# Reading the interface of a minibinder against a Dechloromonas OmpA-like domain

The starting design is a 92-residue helical minibinder that lays its third and fourth helices against an OmpA-like domain-containing protein from Dechloromonas. Keep in mind that every structure and binding effect here is computed rather than measured.

Target sequence: MPVLCLLTACAGQPSIAPSAPDKKGKRPAAVQVDEGKPLSEAQVIAAVDDEKSIYFASGQTMVDEPGKQKLQLHAARLKENPKLQVRLVGYTDDRGSSSYNLLIAEQRVDAVFRLLRSYGVPARQLQRYALGGEKNSNNCTSPACLAKMRRVELIDKE

Starting binder: MTKEELLERHFRAAERAYAEAGIEPVDGATRERLLRLLRRIAAEMPVEMGLQLLTLAMGRAYEDGDIDAAERLVRRMLREHRRAARRDRGAN

This is the structural model for those sequences.
């Protein structure tokens, strides 16, 4: 019955928001392409907005304590600005198959979404998108660079 | 036990968990749509990924009230899984 416990924990978390529309608008990774040239790993690492990023260890979909602290600050910001919308964009590193990476990205986005909802953010302020581990937009192989890829970004909209 | 039977056990356990959490059951038409998704997942995915995908899809239907989003999620994942499988065979 451990599968039931895992399912119950996932299913029991508050997640009331409507899902984001399915993807036609895969957004380019804004930090990856300035002039059509590939960025170095140092540039990729430096371009990730740490304050707007929730990081995950390899294969993990649970938000750690530093991530929860960031999300509490973002939740306060969103509650103070009811017209602000945030897009939650899930990424993985490029390890594993593309379908597995997309599944992991969806789970990460759901975890962040549920925490923001539990902190009082209305569903209408949140959109969920999972992009997985697309390699075509970054030059990222070192462990430090891959750690920056395993994330959910909070992207302000309007 | 078949993949479908494992997914069906999981589905029924999740239904009970949602009921115990006080979340309204989905109507019969929505339930039948979820069961069709379950059968597609069982036919096309390894059981471990299938259980995870079914969990996400049920969350969209029960927690978000959005069966269309559940179906879009599953179709996207199955499509991507087929693409990944073809690339693996082509690489070998």
């Amino acid at each position: 019955m451990p599968v039931l416990c895992l399912l119950t924990a996932c299913a029991g978390q508050p997640s009331i928001a409507p899902s984001a529309p399915d993807k036609k608008g895969k957004r380019p990774a804004a930090v990856q392409v300035d002039e059509g040239k590939p960025l170095s790993e140092a540039q990729v690492i430096a371009a990730v907005d740490d304050e707007k990023s929730i990081y995950f260890a390899s294969g993990q979909t649970m938000v750690d304590e530093p991530g929860k602290q960031k999300l509490q600050l973002h939740a306060a910001r969103l509650k103070e600005n009811p017209k602000l919308q945030v897009r939650l964009v899930g990424y993985t590193d490029d390890r594993g198959s593309s379908s597995y990476n997309l599944l992991i990205a969806e789970q990460r986005v759901d975890a962040v979404f549920r925490l923001l909802r539990s902190y009082g953010v209305p569903a209408r302020q949140l959109q969920r998108y999972a992009l997985g581990g697309e390699k075509n937009s970054n030059n990222c192989t070192s462990p430090a660079c891959l750690a920056k890829m395993r994330r959910v970004e909070l992207i302000d909209k309007e | 036990m078949t993949k479908e039977e494992l997914l069906e056990r999981h589905f029924r356990a999740a239904e009970r968990a949602y009921a115990e959490a006080g979340i309204e059951p989905v109507d019969g038409a929505t339930r039948e749509r979820l069961l069709r998704l379950l059968r597609r997942i069982a036919a096309e995915m390894p059981v471990e990924m299938g259980l995870q995908l079914l969990t996400l899809a049920m969350g969209r239907a029960y927690e978000d009230g959005d069966i269309d989003a559940a179906e879009r999620l599953v179709r996207r994942m199955l499509r991507e899984h087929r693409r990944a499988a073809r690339r693996d065979r082509g690489a070998n």

The site is mostly helical, running from target S98 to R114, with R128 and A130 contributed by strand. Binder M49, Q52 and M77 gather around a hydrophobic patch formed by target Y100, L102 and L103. Next to it, binder R60 and R76 meet the target's acidic side chains, while binder E63 and D64 meet its arginines. At the other end, binder E80, H81 and R87 hydrogen bond to the target's serines.

## Mutant 1: E8L

Binder E8 sits in helix 1 and makes no lasting contact with the target. With E8L, the predicted affinity rises, and this becomes the best design so far.

L8 does not engage the target either, but the pose shifts. Binder Q52 now reaches target Q107, while binder E63 rests against target R114 and binder D64 forms a salt bridge with it. The benefit is presumably indirect, perhaps through how the binder's helices settle together.

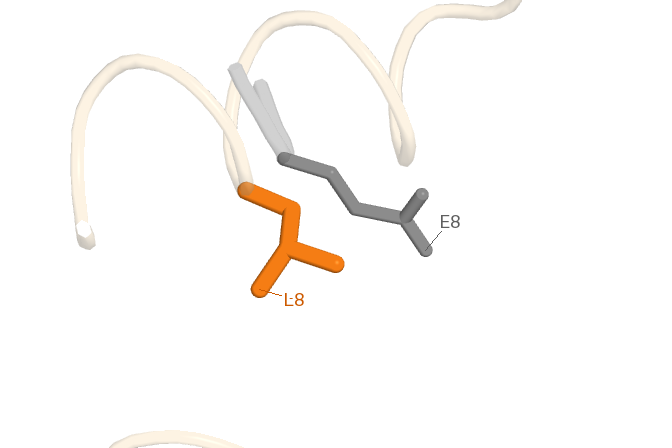
The site of E8L, with no target residue near enough to draw; close-ups show old side chains in gray, new ones in orange and target residues in blue. Dashes in these pictures mark polar contacts in a single prediction; a bond that most other predictions lack is treated as absent in the text.

## Mutant 2: L73F + R76Q + A84L

All three are in helix 4. L73 lies against target E106, and A84 only grazes target S98 and S99. R76 touches target L102, forms a salt bridge with E106 and hydrogen bonds to the backbone of A130. Together, the replacements greatly weaken predicted binding.

No reliable docking arrangement emerges. Losing the arginine's charge is a plausible cause, though the bulkier F73 and L84 could also crowd the interface.

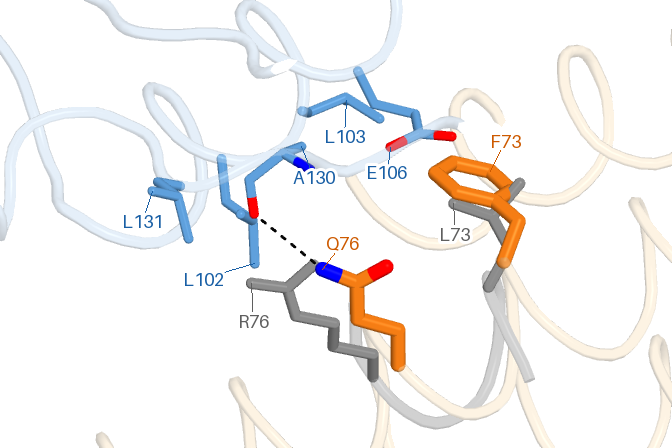
R76Q and L73F beside target L102, L103, E106 and A130.

## Mutant 3: R60Q

R60, in helix 3, forms salt bridges with target E106 and D110. It also lies against target R128, close to the positive charges of both R128 and R114. Predicted binding by the R60Q variant trails far behind that of the best design so far.

The binder's placement becomes uncertain. Glutamine removes any repulsion from the target's arginines, but it also gives up the salt bridges, which appear to matter much more.

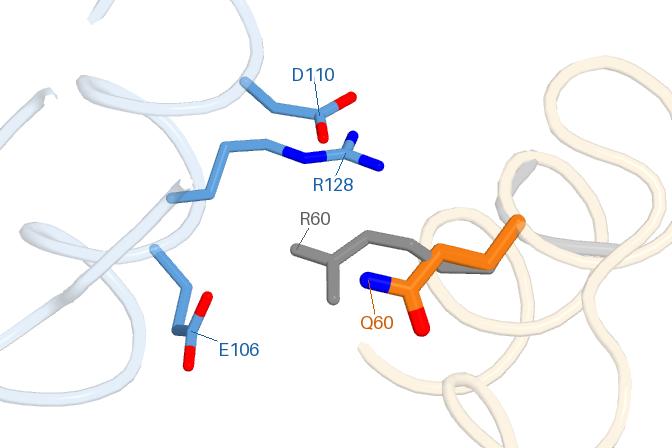
R60Q laid onto the earlier pose, with target E106, D110 and R128.

## Mutant 4: M49A

M49, in helix 3, nestles against target S99, Y100 and L103. The thing to know about M49A is that it sharply weakens the modelled interaction.

There is no dependable pose. Alanine is nonpolar and comfortable in a helix, so the likely problem is size: a methyl group cannot cover the surface that methionine buries.

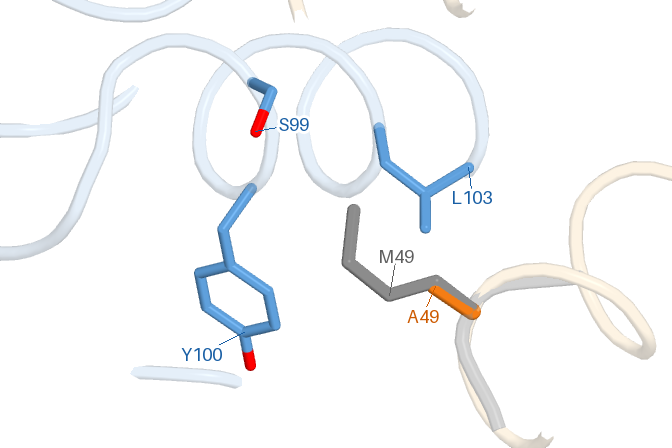
M49A laid onto the earlier pose, with target S99, Y100 and L103.

## Mutant 5: M49Q + L56R + A84T

Besides M49 on the hydrophobic patch and A84 near the target serines, this changes L56, which rests on target Q107 and D110. The predicted interaction loses a great deal of strength against the best design so far.

The complex cannot be placed with confidence. Glutamine offers roughly methionine's reach but has a polar tip, and R56 puts another positive charge near binder R60. Either could hurt, as could the branched T84, and their effects cannot be separated.

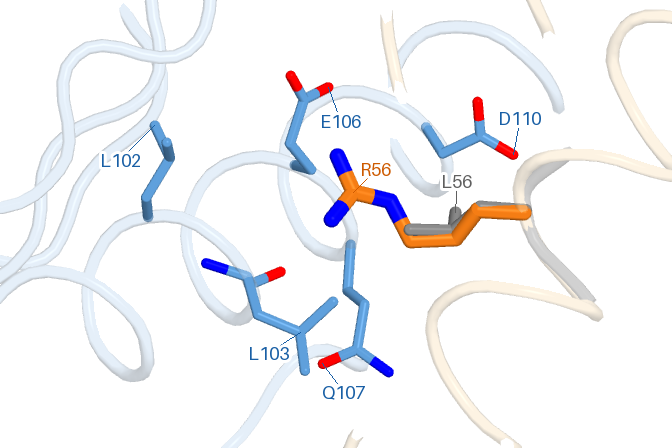
L56R laid onto the earlier pose, with target L103, E106, Q107 and D110.

## Mutant 6: R60K + R76T + E80D

R60 and R76 both pair with target E106. E80, in helix 4, hydrogen bonds to target S98 and also touches S99 and L102. With these replacements, the computed affinity falls steeply.

No convincing pose remains. K60 and D80 keep their charges but have less reach, while T76 loses both charge and length. With such a drastic change at 76, this does not tell us whether lysine alone could serve at 60.

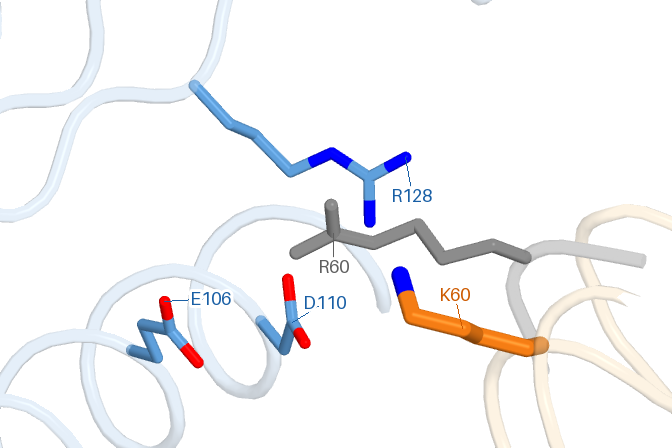
R60K with target E106, D110 and R128.

## Mutant 7: M49D + Q52N + M77N

These binder residues surround target L103. M49 also meets target S99 and Y100, Q52 meets Q107, and M77, in helix 4, meets L102. The combination is predicted to weaken binding severely.

The binder finds no well-defined position. Short polar or charged side chains are costly to bury against leucines, which probably explains the result without singling out one replacement.

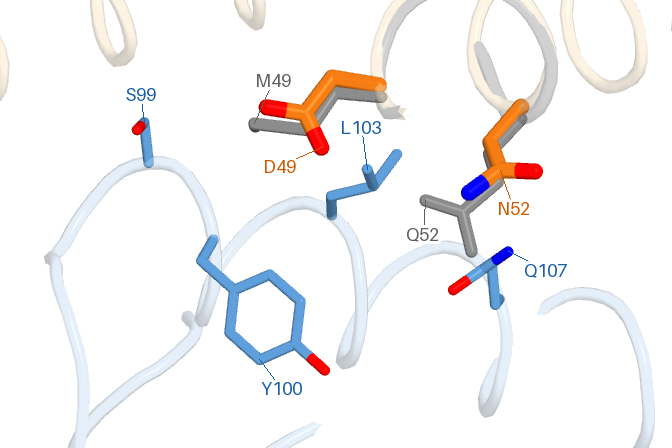
M49D and Q52N laid onto the earlier pose, with target S99, Y100, L103 and Q107.

## Mutant 8: R76E

This reverses the charge of the binder arginine that touches target L102, E106 and the A130 backbone. Modelled binding by the R76E variant falls far short of the best design so far.

The pose shifts, and E76 holds no stable contact with the target. Glutamate would be repelled by E106 and cannot donate a hydrogen bond to the backbone. A need for a long, positive side chain here would also fit the mutants carrying Q76 and T76.

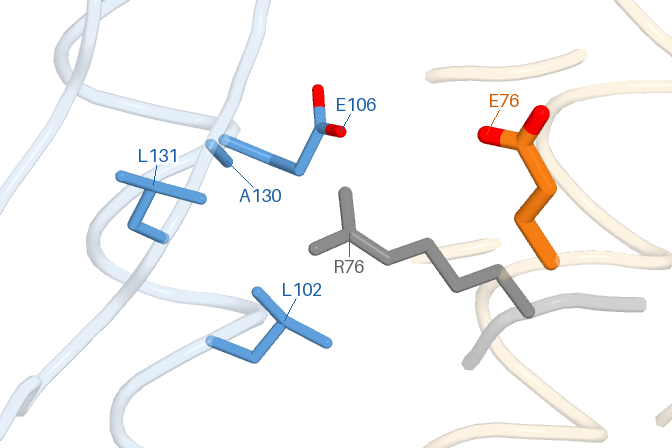
R76E with target L102, E106, A130 and L131.

## Mutant 9: Q52N

Q52, in helix 3, lies across target L103 and Q107. What Q52N does is weaken the predicted interaction, though less drastically than the triple mutant that included it.

N52 touches the same target residues, but the pose moves. The contacts alone do not explain the loss. The shorter side chain may fit less well, and asparagine is also less favorable in a helix.

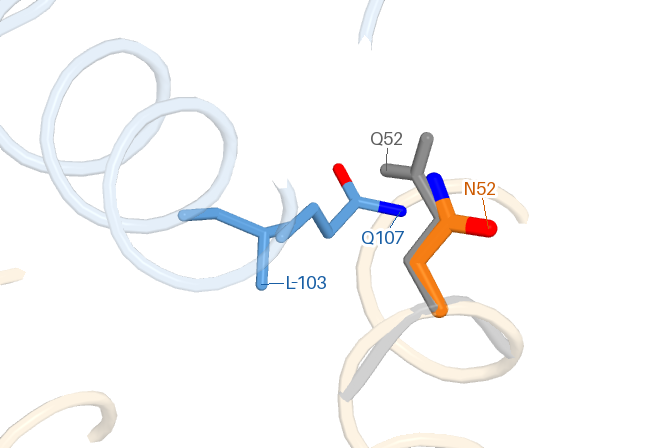
Q52N with target L103 and Q107, the old binder laid onto the new pose.

## Mutant 10: L56F + E63G + M77A

L56 rests on target Q107 and D110, E63 forms a salt bridge with target R114, and M77 covers target L102 and L103. The modelled interaction is much weaker than that of the best design so far.

No trustworthy pose is found. F56 adds bulk, G63 removes a charge and may loosen helix 3, and A77 leaves the leucines less covered. Any of these could contribute.

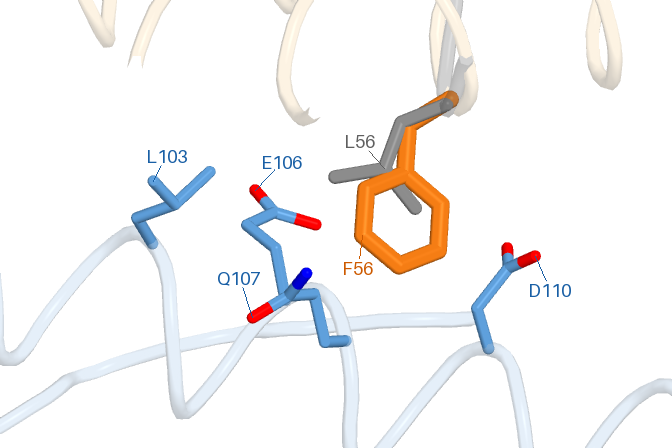
L56F laid onto the earlier pose, with target L103, E106, Q107 and D110.

## Mutant 11: M77Q

This time M77, the binder's contact with target L102 and L103, changes alone. With M77Q, the expected affinity drops a long way.

The binding arrangement is again unresolved. Glutamine is close to methionine in length, so polarity is the likely problem. Taken with the N77 and A77 mutants, this suggests the position needs a sizeable hydrophobic side chain.

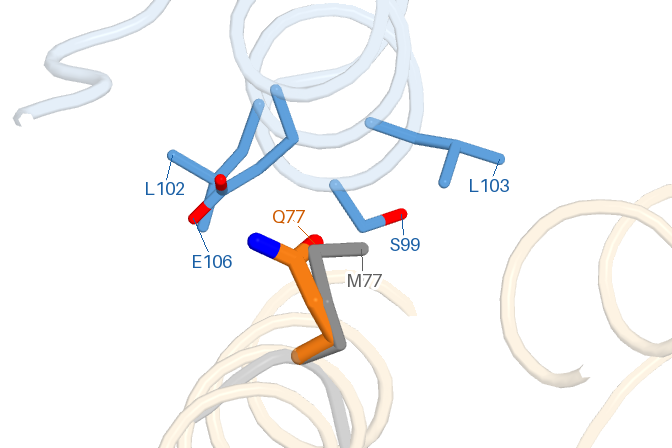
M77Q laid onto the earlier pose, with target S99, L102, L103 and E106.

## Mutant 12: A19R + M58Q + M77L

A19 in helix 1 and M58 in helix 3 have no consistent target contacts, whereas M77 sits on target L102 and L103. The set improves predicted binding and joins E8L in the best design so far.

L77 keeps both leucine contacts, while R19 and Q58 stay out of the interface. Binder Q52 gains a hydrogen bond to target Q107, and binder L56 now also touches target E106. Leucine fits the apparent hydrophobic preference at 77, but the gain cannot be assigned to any one replacement.

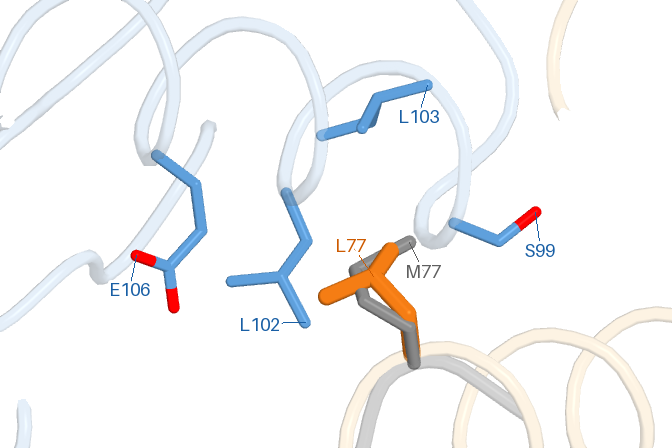
M77L with target S99, L102, L103 and E106.

## Mutant 13: A29P

A29 is in helix 2, with no persistent target contact. Predicted binding by the A29P variant resembles that of the best design so far, so the replacement is not kept.

P29 also stays clear of the target. Proline often disrupts helices, but this position seems to accommodate it.

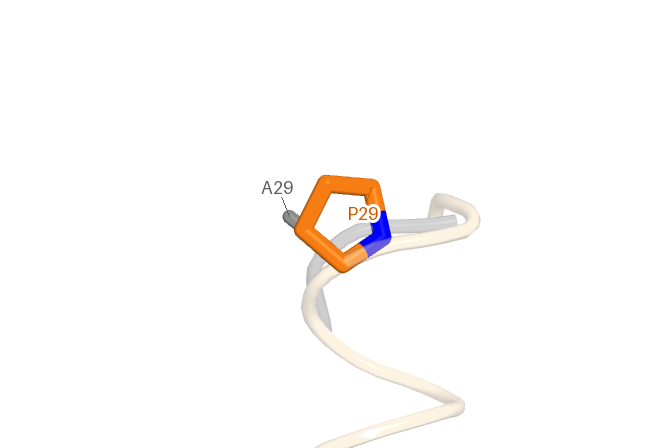
The site of A29P, with no target residue near enough to draw.

## Mutant 14: L51A + H81I + A84I

L51, in helix 3, does not regularly touch the target. H81 lies against target S99 and hydrogen bonds to it, and A84 just brushes S98 and S99. The thing to know about this trio is that it weakens the computed interaction.

I81 still touches target S99 but cannot make the hydrogen bond, I84 meets target S98, and A51 remains out of contact. Binder L77 picks up target E106, and binder R60 is no longer near target R114. However, binder Q52 loses target L103 and binder L56 loses target D110. The added hydrophobic contact apparently does not repay these losses, and A51 may also affect the fold.

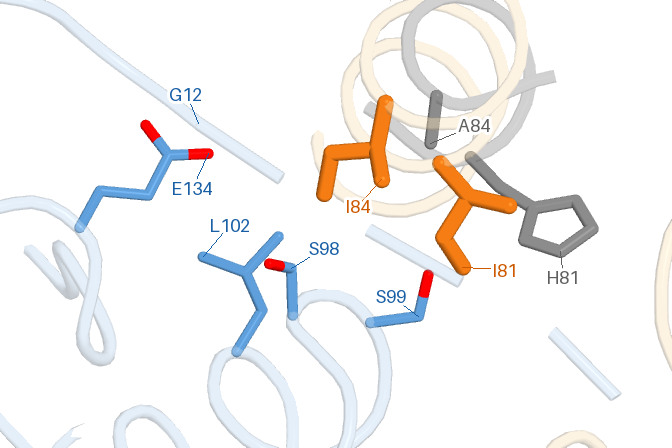
H81I and A84I with target S98, S99 and L102, the old binder laid onto the new pose.

## Mutant 15: Q52S + R60K + E80S

Q52 touches target L103 and hydrogen bonds to Q107, R60 bridges target E106 and D110, and E80 hydrogen bonds to target S98. The predicted interaction loses much of its strength relative to the best design so far.

No pose can be assigned with confidence. Both serines probably fall short of their partners, and lysine lacks arginine's broad hydrogen-bonding head. The blame cannot be divided among them.

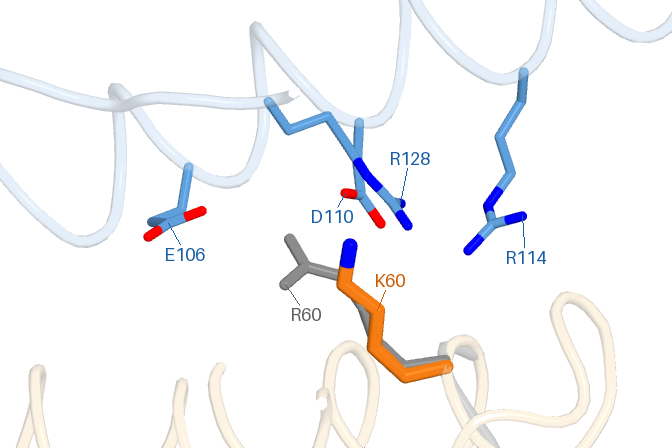
R60K laid onto the earlier pose, with target E106, D110, R114 and R128.

## The final design and what the target wants

The best design overall is mutant 12, carrying E8L + A19R + M58Q + M77L. It is predicted to bind far better than the start, with a confidently modelled interface.

Final binder: MTKEELLLRHFRAAERAYREAGIEPVDGATRERLLRLLRRIAAEMPVEMGLQLLTLAQGRAYEDGDIDAAERLVRRLLREHRRAARRDRGAN

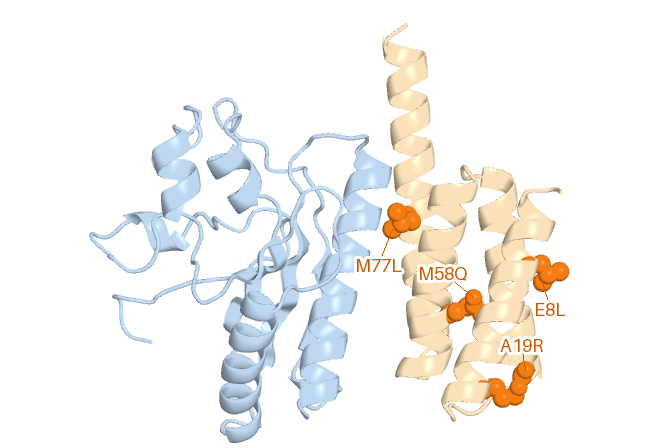
The final complex, with the target in pale blue, the binder in pale orange and side chains that differ from the start as orange spheres.

The predictions favor substantial hydrophobic side chains over target Y100, L102 and L103: methionine at binder 49 and leucine or methionine at 77, with binder L53 also touching target L103. Glutamine at binder 52 is preferred to the shorter asparagine.

They also favor arginines at binder 60, facing target E106 and D110, and at 76, facing E106 and the A130 backbone. The final model keeps binder L56 and L73 beside these, acidic E63 and D64 toward the target's arginines, and polar E80, H81 and R87 at its serines, although none of those was changed alone.

The changes to avoid, on these predictions, are shrinking the hydrophobic contacts or making them polar, shortening Q52, and neutralizing or reversing the arginines at 60 and 76. Positions outside the interface are worth exploring, since E8L improves modelled binding without touching the target.